Mutational analysis of a minibinder against a KaiB family protein

The target was a circadian clock protein of the KaiB family, or possibly one domain of it, with the sequence MSNPQAGEEIWVFLLYVAGNSRRSVRANESLRKICDEYLRGRYTIEVIDLLEHPELAAREQIVAIPTLVRQLPLPVRKVIGDLSCEERVLAGLDLALPRCVTVSG

The starting design was a 78-residue minibinder with the sequence GEKLKYLLSLLNIVLKELENNGDDDDDYEEVVNFFFEKLKKTMGPEAIDDVRKSYEETGDIKQALKGMREILEKYINQ

The predicted pose of the binder on its target:
Amino acid sequence: MSNPQAGEEIWVFLLYVAGNSRRSVRANESLRKICDEYLRGRYTIEVIDLLEHPELAAREQIVAIPTLVRQLPLPVRKVIGDLSCEERVLAGLDLALPRCVTVSG
Amino acid sequence: GEKLKYLLSLLNIVLKELENNGDDDDDYEEVVNFFFEKLKKTMGPEAIDDVRKSYEETGDIKQALKGMREILEKYINQ
């Protein structure tokens, strides 16, 4: 991914996890699936493992895992809970349903 | 110092997830071992010995993490 298309903003996500659990892997896979479907070519995801960076839980006010944070576009949004649920993730990230108002799930 | 407070914050997060999830099988053994090693390195092995022995006997992840939380809270608060 070299550059976003002109006039389109790139979406920036952070995914906070603790370790390489199956739950962490599934959260990452679900997020990437959603982003590929709705934001193909217009996003980045950084996975932050709190076991490697314990200070970040307190400093970034992470209160649960997994936690998904949309850094861009502003305002910053956080999604906590079952990240395998596409509907919850879409709603929490303000991705909303596709422009034709579809229900996924 | 601050390292221990960060570990306590993370431990509370993990415990909250375990209590809400209800399933604590193999997903959390890595986490338990992480906290055992960090607390052992920071506070010495004797500080966690009772919790470690109980975990070796029962395999109870929630009980081990809760035990370590108590140890951390006491140590931080003196």

All structures and binding outcomes described here were computational predictions, and none was measured experimentally.

Judged against the starting design, the L10F variant had a looser predicted hold on the target. Leu10, in the binder's first helix, had rested against the target's Leu50, Leu51 and Pro54. Phenylalanine kept these contacts and also reached Ala18, but the binder's Leu7 lost contact with Pro54. The ring may have been too bulky for this hydrophobic patch, disturbing the fit one helical turn away.

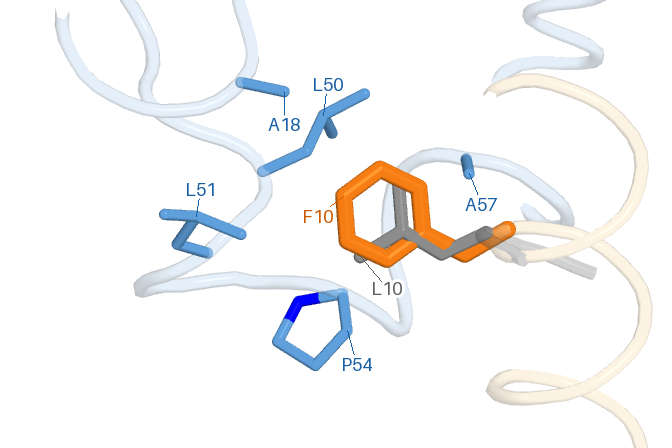
L10F near the target's Ala18, Leu50, Leu51 and Pro54, with the old side chain in gray, the new one in orange and target residues in blue. The close-ups each come from a single predicted structure, whose polar contacts are dashed; a bond that most other predictions lack is treated as absent in the text.

The Y6D mutation was predicted to stabilize binding. Tyr6, also in the first helix, had lain against the target's Glu55 and Ala58, whereas aspartate touched only Glu55. The contacts did not explain the gain, since the new side chain covered less of the target and placed one acid beside another. This variant became the parent, the design on which further mutations were made.

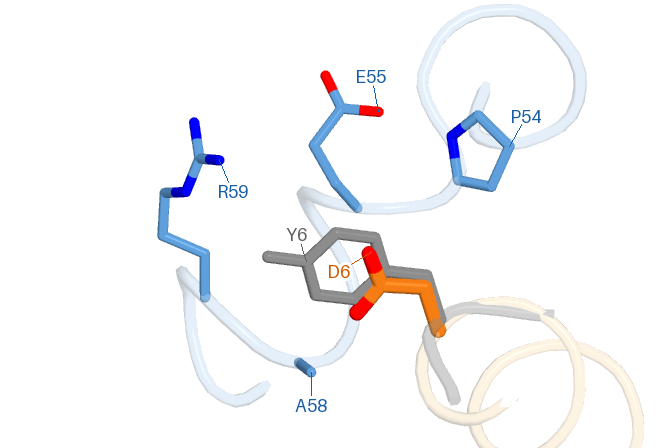
Y6D beside the target's Pro54, Glu55, Ala58 and Arg59.

Following N21F/D27N, predicted binding was greatly reduced. In the parent, the binder's Asn21 touched the target's Arg23, while Asp27, in the second helix, contacted the target's Ser21 and engaged Arg22 through both a salt bridge and a hydrogen bond to its backbone. The variant could not be placed reliably on the target. It had lost a charge and gained a large nonpolar ring beside two arginines, but the two effects could not be separated.

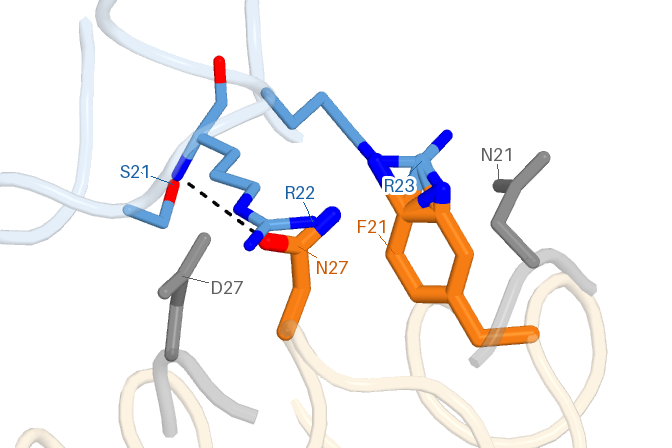
N21F/D27N with the target's Ser21, Arg22 and Arg23.

The I13S/E30P variant was expected to bind far more weakly than the parent. Ile13, in the first helix, had covered the target's loop residues Val63, Ala64 and Ile65; serine retained only Ala64 of these and formed a hydrogen bond to the Ile62 backbone. Glu30, in the second helix, had touched the target's Gly19 and Leu51 and bonded to the Asn20 backbone, whereas proline made no lasting contact. The binder's Leu7 also left Pro54. Lost hydrophobic burial and a proline within a helix were both plausible causes.

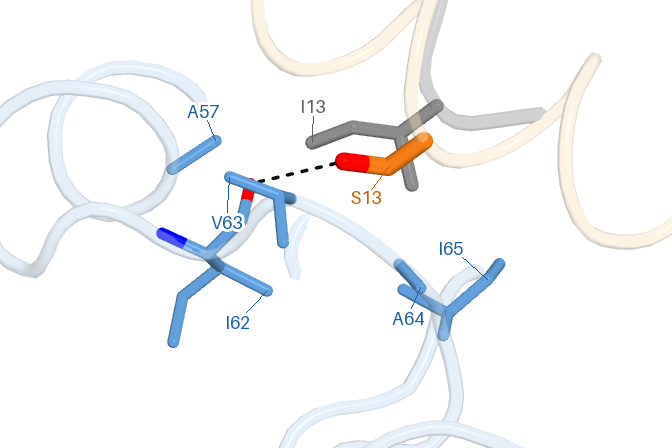
I13S beside the target's Ile62, Val63, Ala64 and Ile65.

Examined in silico, D26E appeared to make little difference to binding. Asp26, in the second helix, had formed a salt bridge with the target's Arg22, which the longer glutamate did not maintain. That pairing seemed dispensable, perhaps because the binder's Asp27 also served the same arginine. The parent was retained.

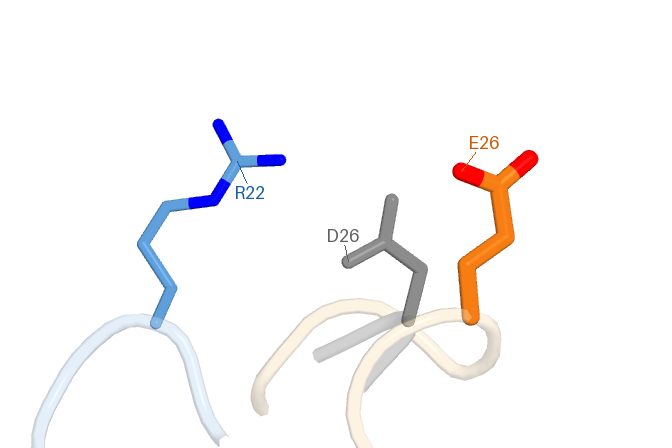
D26E near the target's Arg22.

Relative to the parent, the modelled hold of L10E on the target was much looser. Leu10 had been in contact with the target's Leu50 and Pro54, and with glutamate in its place no dependable bound arrangement emerged. A carboxylate is costly to remove from water, and these nonpolar neighbours probably offered nothing in compensation.

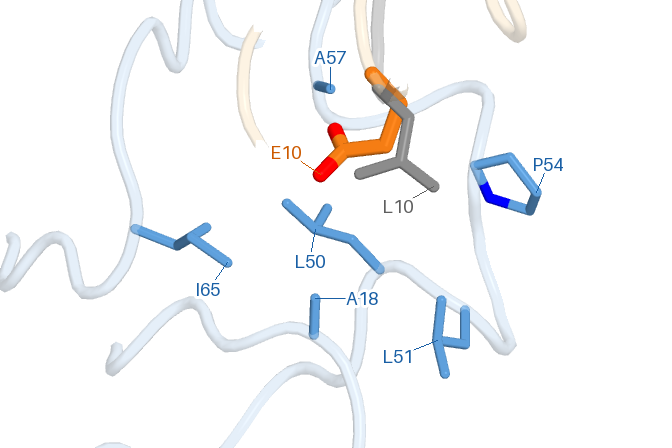
L10E, laid onto the parent's pose, among the target's Ala18, Leu50, Leu51, Pro54 and Ile65.

The D27G mutation was computed to be roughly neutral for binding. Glycine gave up the salt bridge and backbone hydrogen bond between Asp27 and the target's Arg22, and only grazed the target's Asn20 and Ser21. Those interactions therefore appeared to contribute little overall, as often happens with polar pairs that must compete with water. The mutation was not kept.

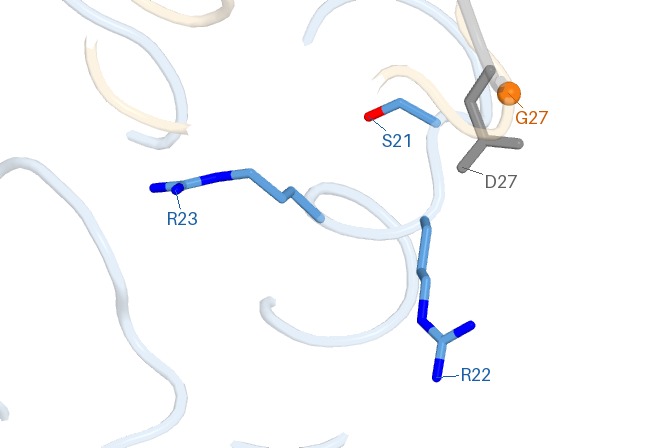
D27G beside the target's Ser21, Arg22 and Arg23.

With D6Q/D27N, predicted binding was reduced. Gln6 touched the target's Glu55 as Asp6 had, but the binder's Leu7 lost Pro54. Asn27 left Arg22, instead contacting the target's Asn20 and Ser21 and bonding to the Asn20 backbone. The earlier tolerance of glycine at position 27 cast some suspicion on D6Q, although neither mutation was tested alone.

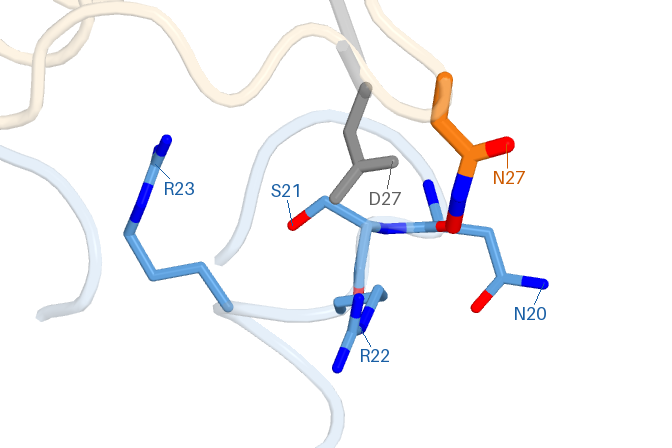
D27N with the target's Asn20, Ser21, Arg22 and Arg23.

The calculations suggested that E17D strengthened binding. Glu17, in the first helix, had formed a salt bridge with the target's Arg23 and leaned on Ile65, and aspartate preserved both interactions. With no new partner to account for the gain, one possibility was that the shorter acid made the same pairing while giving up less conformational freedom. This variant became the parent.

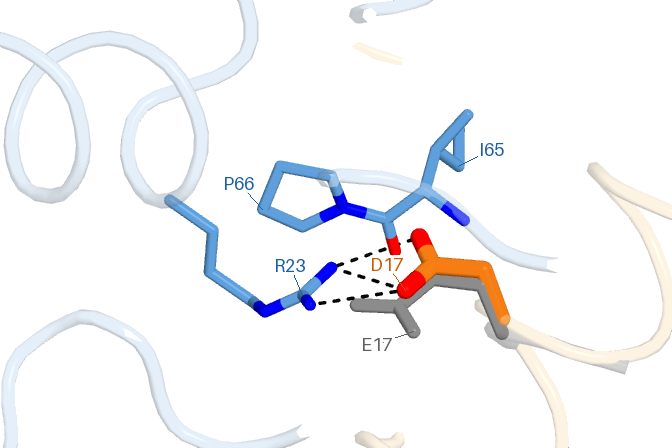
E17D beside the target's Arg23, Ile65 and Pro66.

In silico, L10Y looked like a large setback for binding. Whereas Leu10 sat against the target's Leu50 and Pro54, the tyrosine variant had no well-defined position on the target. Tyrosine combines the bulk of phenylalanine with a polar hydroxyl, so all three substitutions here were consistent with a site that accepted extra size poorly and polarity still less.

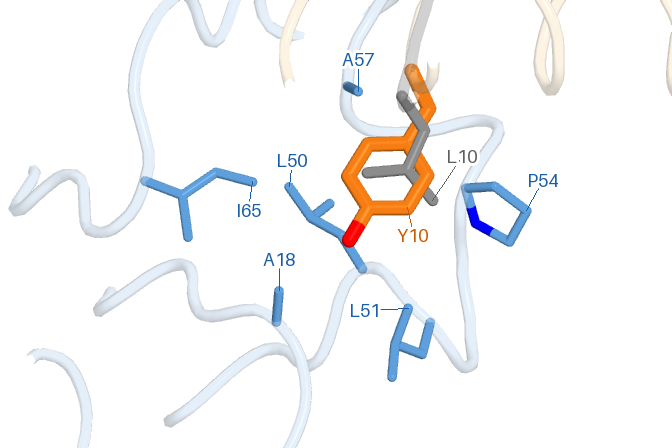
L10Y among the target's Ala18, Leu50, Leu51, Pro54 and Ile65.

Compared with the parent, S9T/D25E had a firmer predicted hold on the target. Ser9, in the first helix, had only brushed the target's Ala58, whereas threonine, with its extra methyl group, settled against both Ala57 and Ala58. Position 25, in the second helix, made no persistent target contact as either acid. Closer packing at position 9 was the more evident explanation, but it was not isolated, and both mutations were carried into the new parent.

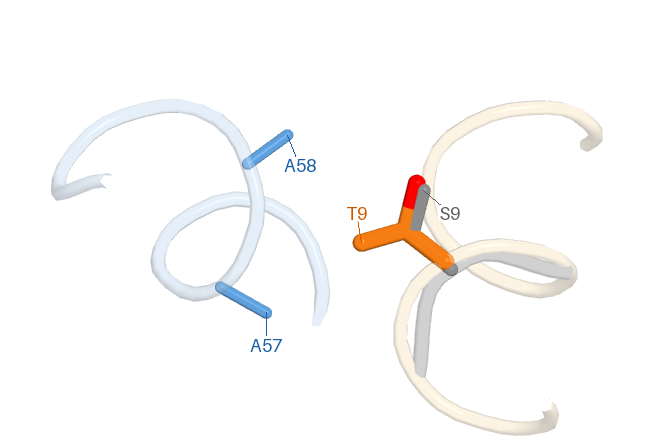
S9T beside the target's Ala57 and Ala58.

The D6L mutation was predicted to be strongly destabilizing for binding. Leucine touched the target's Glu55 just as aspartate had, but the binder's Thr9 lost both Ala57 and Ala58. Since tyrosine had also fared worse than aspartate, as had the variant containing glutamine, a short side chain or a negative charge here may have helped the first helix to seat.

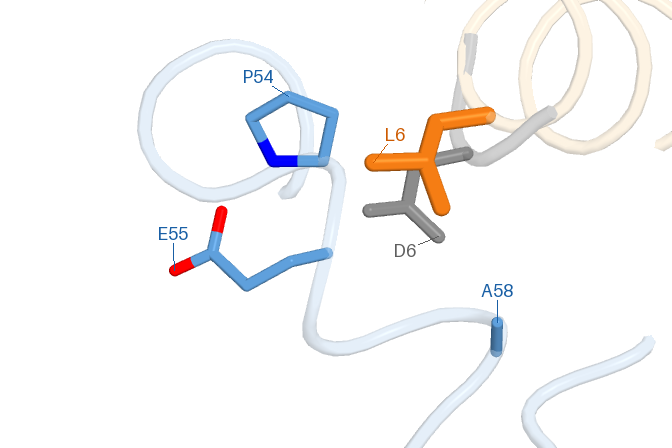
D6L near the target's Pro54, Glu55 and Ala58.

After L11T/D26E, modelled binding was diminished. Neither Leu11, in the first helix, nor the threonine replacing it had a regular target contact, and Glu26 merely skimmed the target's Arg22, which Asp26 did not engage steadily in this parent. Elsewhere, the binder's Asp6 gained contact with Pro54 and its Leu10 with Leu51, so the contacts did not account for the decline. Threonine favors helices less than leucine does and might have unsettled the binder's own fold.

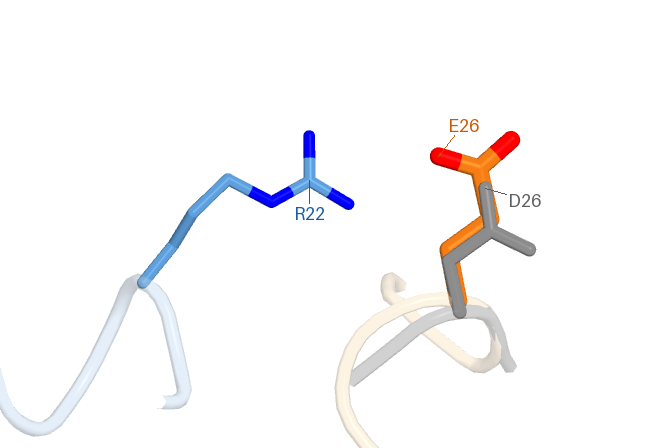
D26E, from the L11T/D26E variant, near the target's Arg22.

Made alone in the same parent, D26E was expected to leave binding essentially unchanged. Neither aspartate nor glutamate held a stable target contact. This pointed to L11T as the likely source of the preceding loss, and suggested that a residue could matter without touching the target.

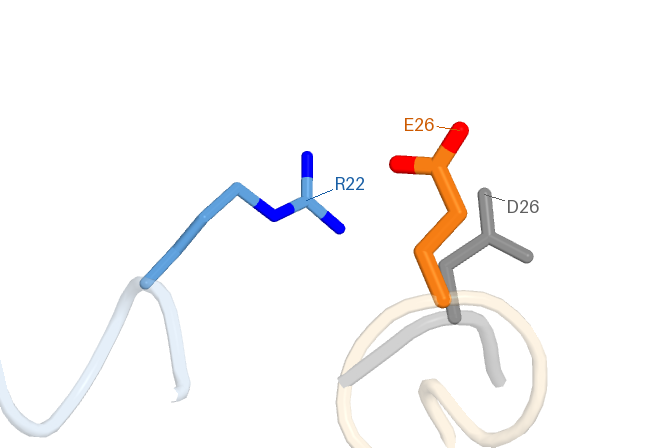
D26E as a single mutation, with the target's Arg22.

Assessed computationally, D26E/K38H bound about as well as the parent. Both positions lay in the second helix, and neither engaged the target consistently before or after mutation. Exchanging one polar side chain for another away from the contact surface presumably mattered little, and the pair was not adopted.

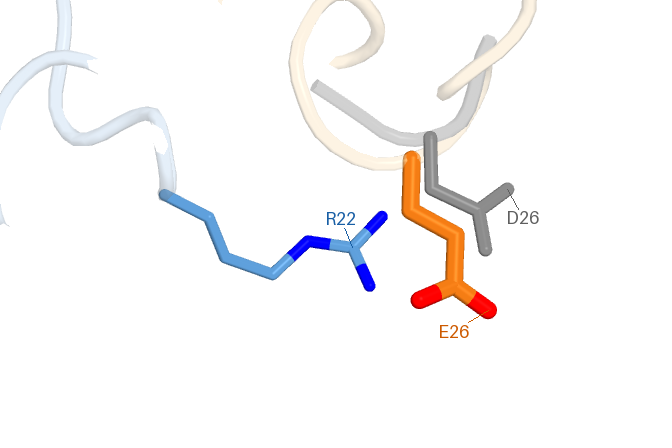
D26E, from the D26E/K38H variant, near the target's Arg22.

Against the parent, the predicted hold of N21H was neither appreciably firmer nor looser. Histidine lay against the target's Arg23 as the binder's Asn21 had, suggesting that either polar side chain could supply this contact. The parent was again retained.

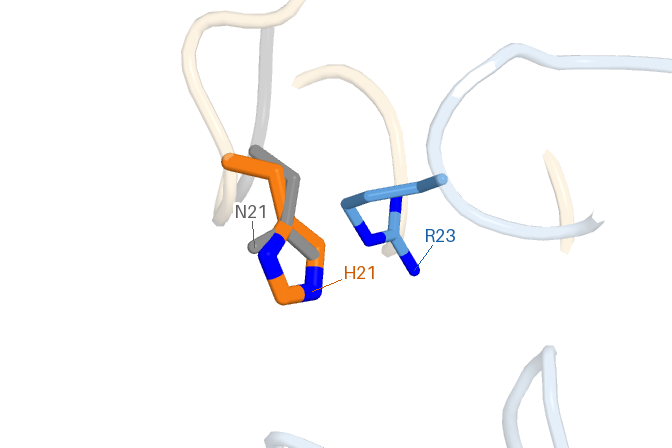
N21H beside the target's Arg23.

The best design overall thus carried Y6D/S9T/E17D/D25E. It was predicted to bind far better than the starting design, through a confidently modelled interface, and had the sequence GEKLKDLLTLLNIVLKDLENNGDDEDDYEEVVNFFFEKLKKTMGPEAIDDVRKSYEETGDIKQALKGMREILEKYINQ

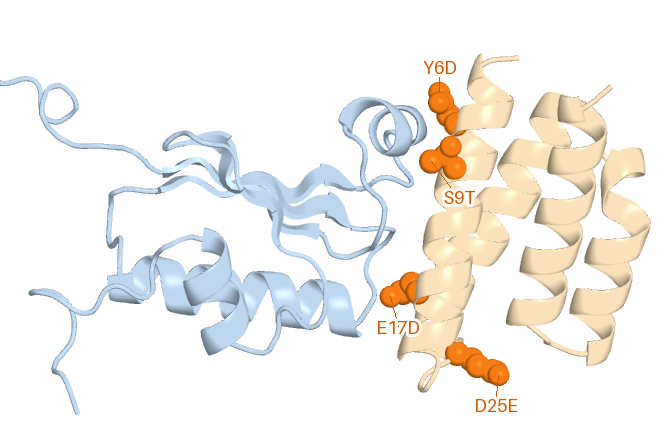
The final complex, with the target in pale blue, the binder in pale orange and the side chains that differ from the starting design as orange spheres.

Taken together, the predictions favored a first helix presenting aliphatic side chains to the target's nonpolar surface: Leu7 on Pro54, Leu10 on Leu50 and Pro54, and Ile13 on Val63, Ala64 and Ile65. Of these, position 10 was the best supported, with leucine preferred to both aromatic and acidic replacements. Around this core they favored compact side chains, namely aspartate at position 6 beside Glu55, aspartate at position 17 paired with Arg23, and probably threonine at position 9 against Ala57 and Ala58.

In the second helix, Glu30 bonded to the target's Asn20 backbone despite lying near the like-charged Asp49, and joined Val31 and Phe34 around Leu51, although none of the three was varied alone. The binder's Asp24 and Asp27 paired with the target's Arg22, but the salt bridges tested there, from positions 26 and 27, each appeared expendable. The predictions argued against bulk or charge at position 10, large hydrophobic residues at position 6 and, less directly, threonine at position 11. Serine at position 13 with proline at 30, and phenylalanine at position 21 with asparagine at 27, were also disfavored as combinations.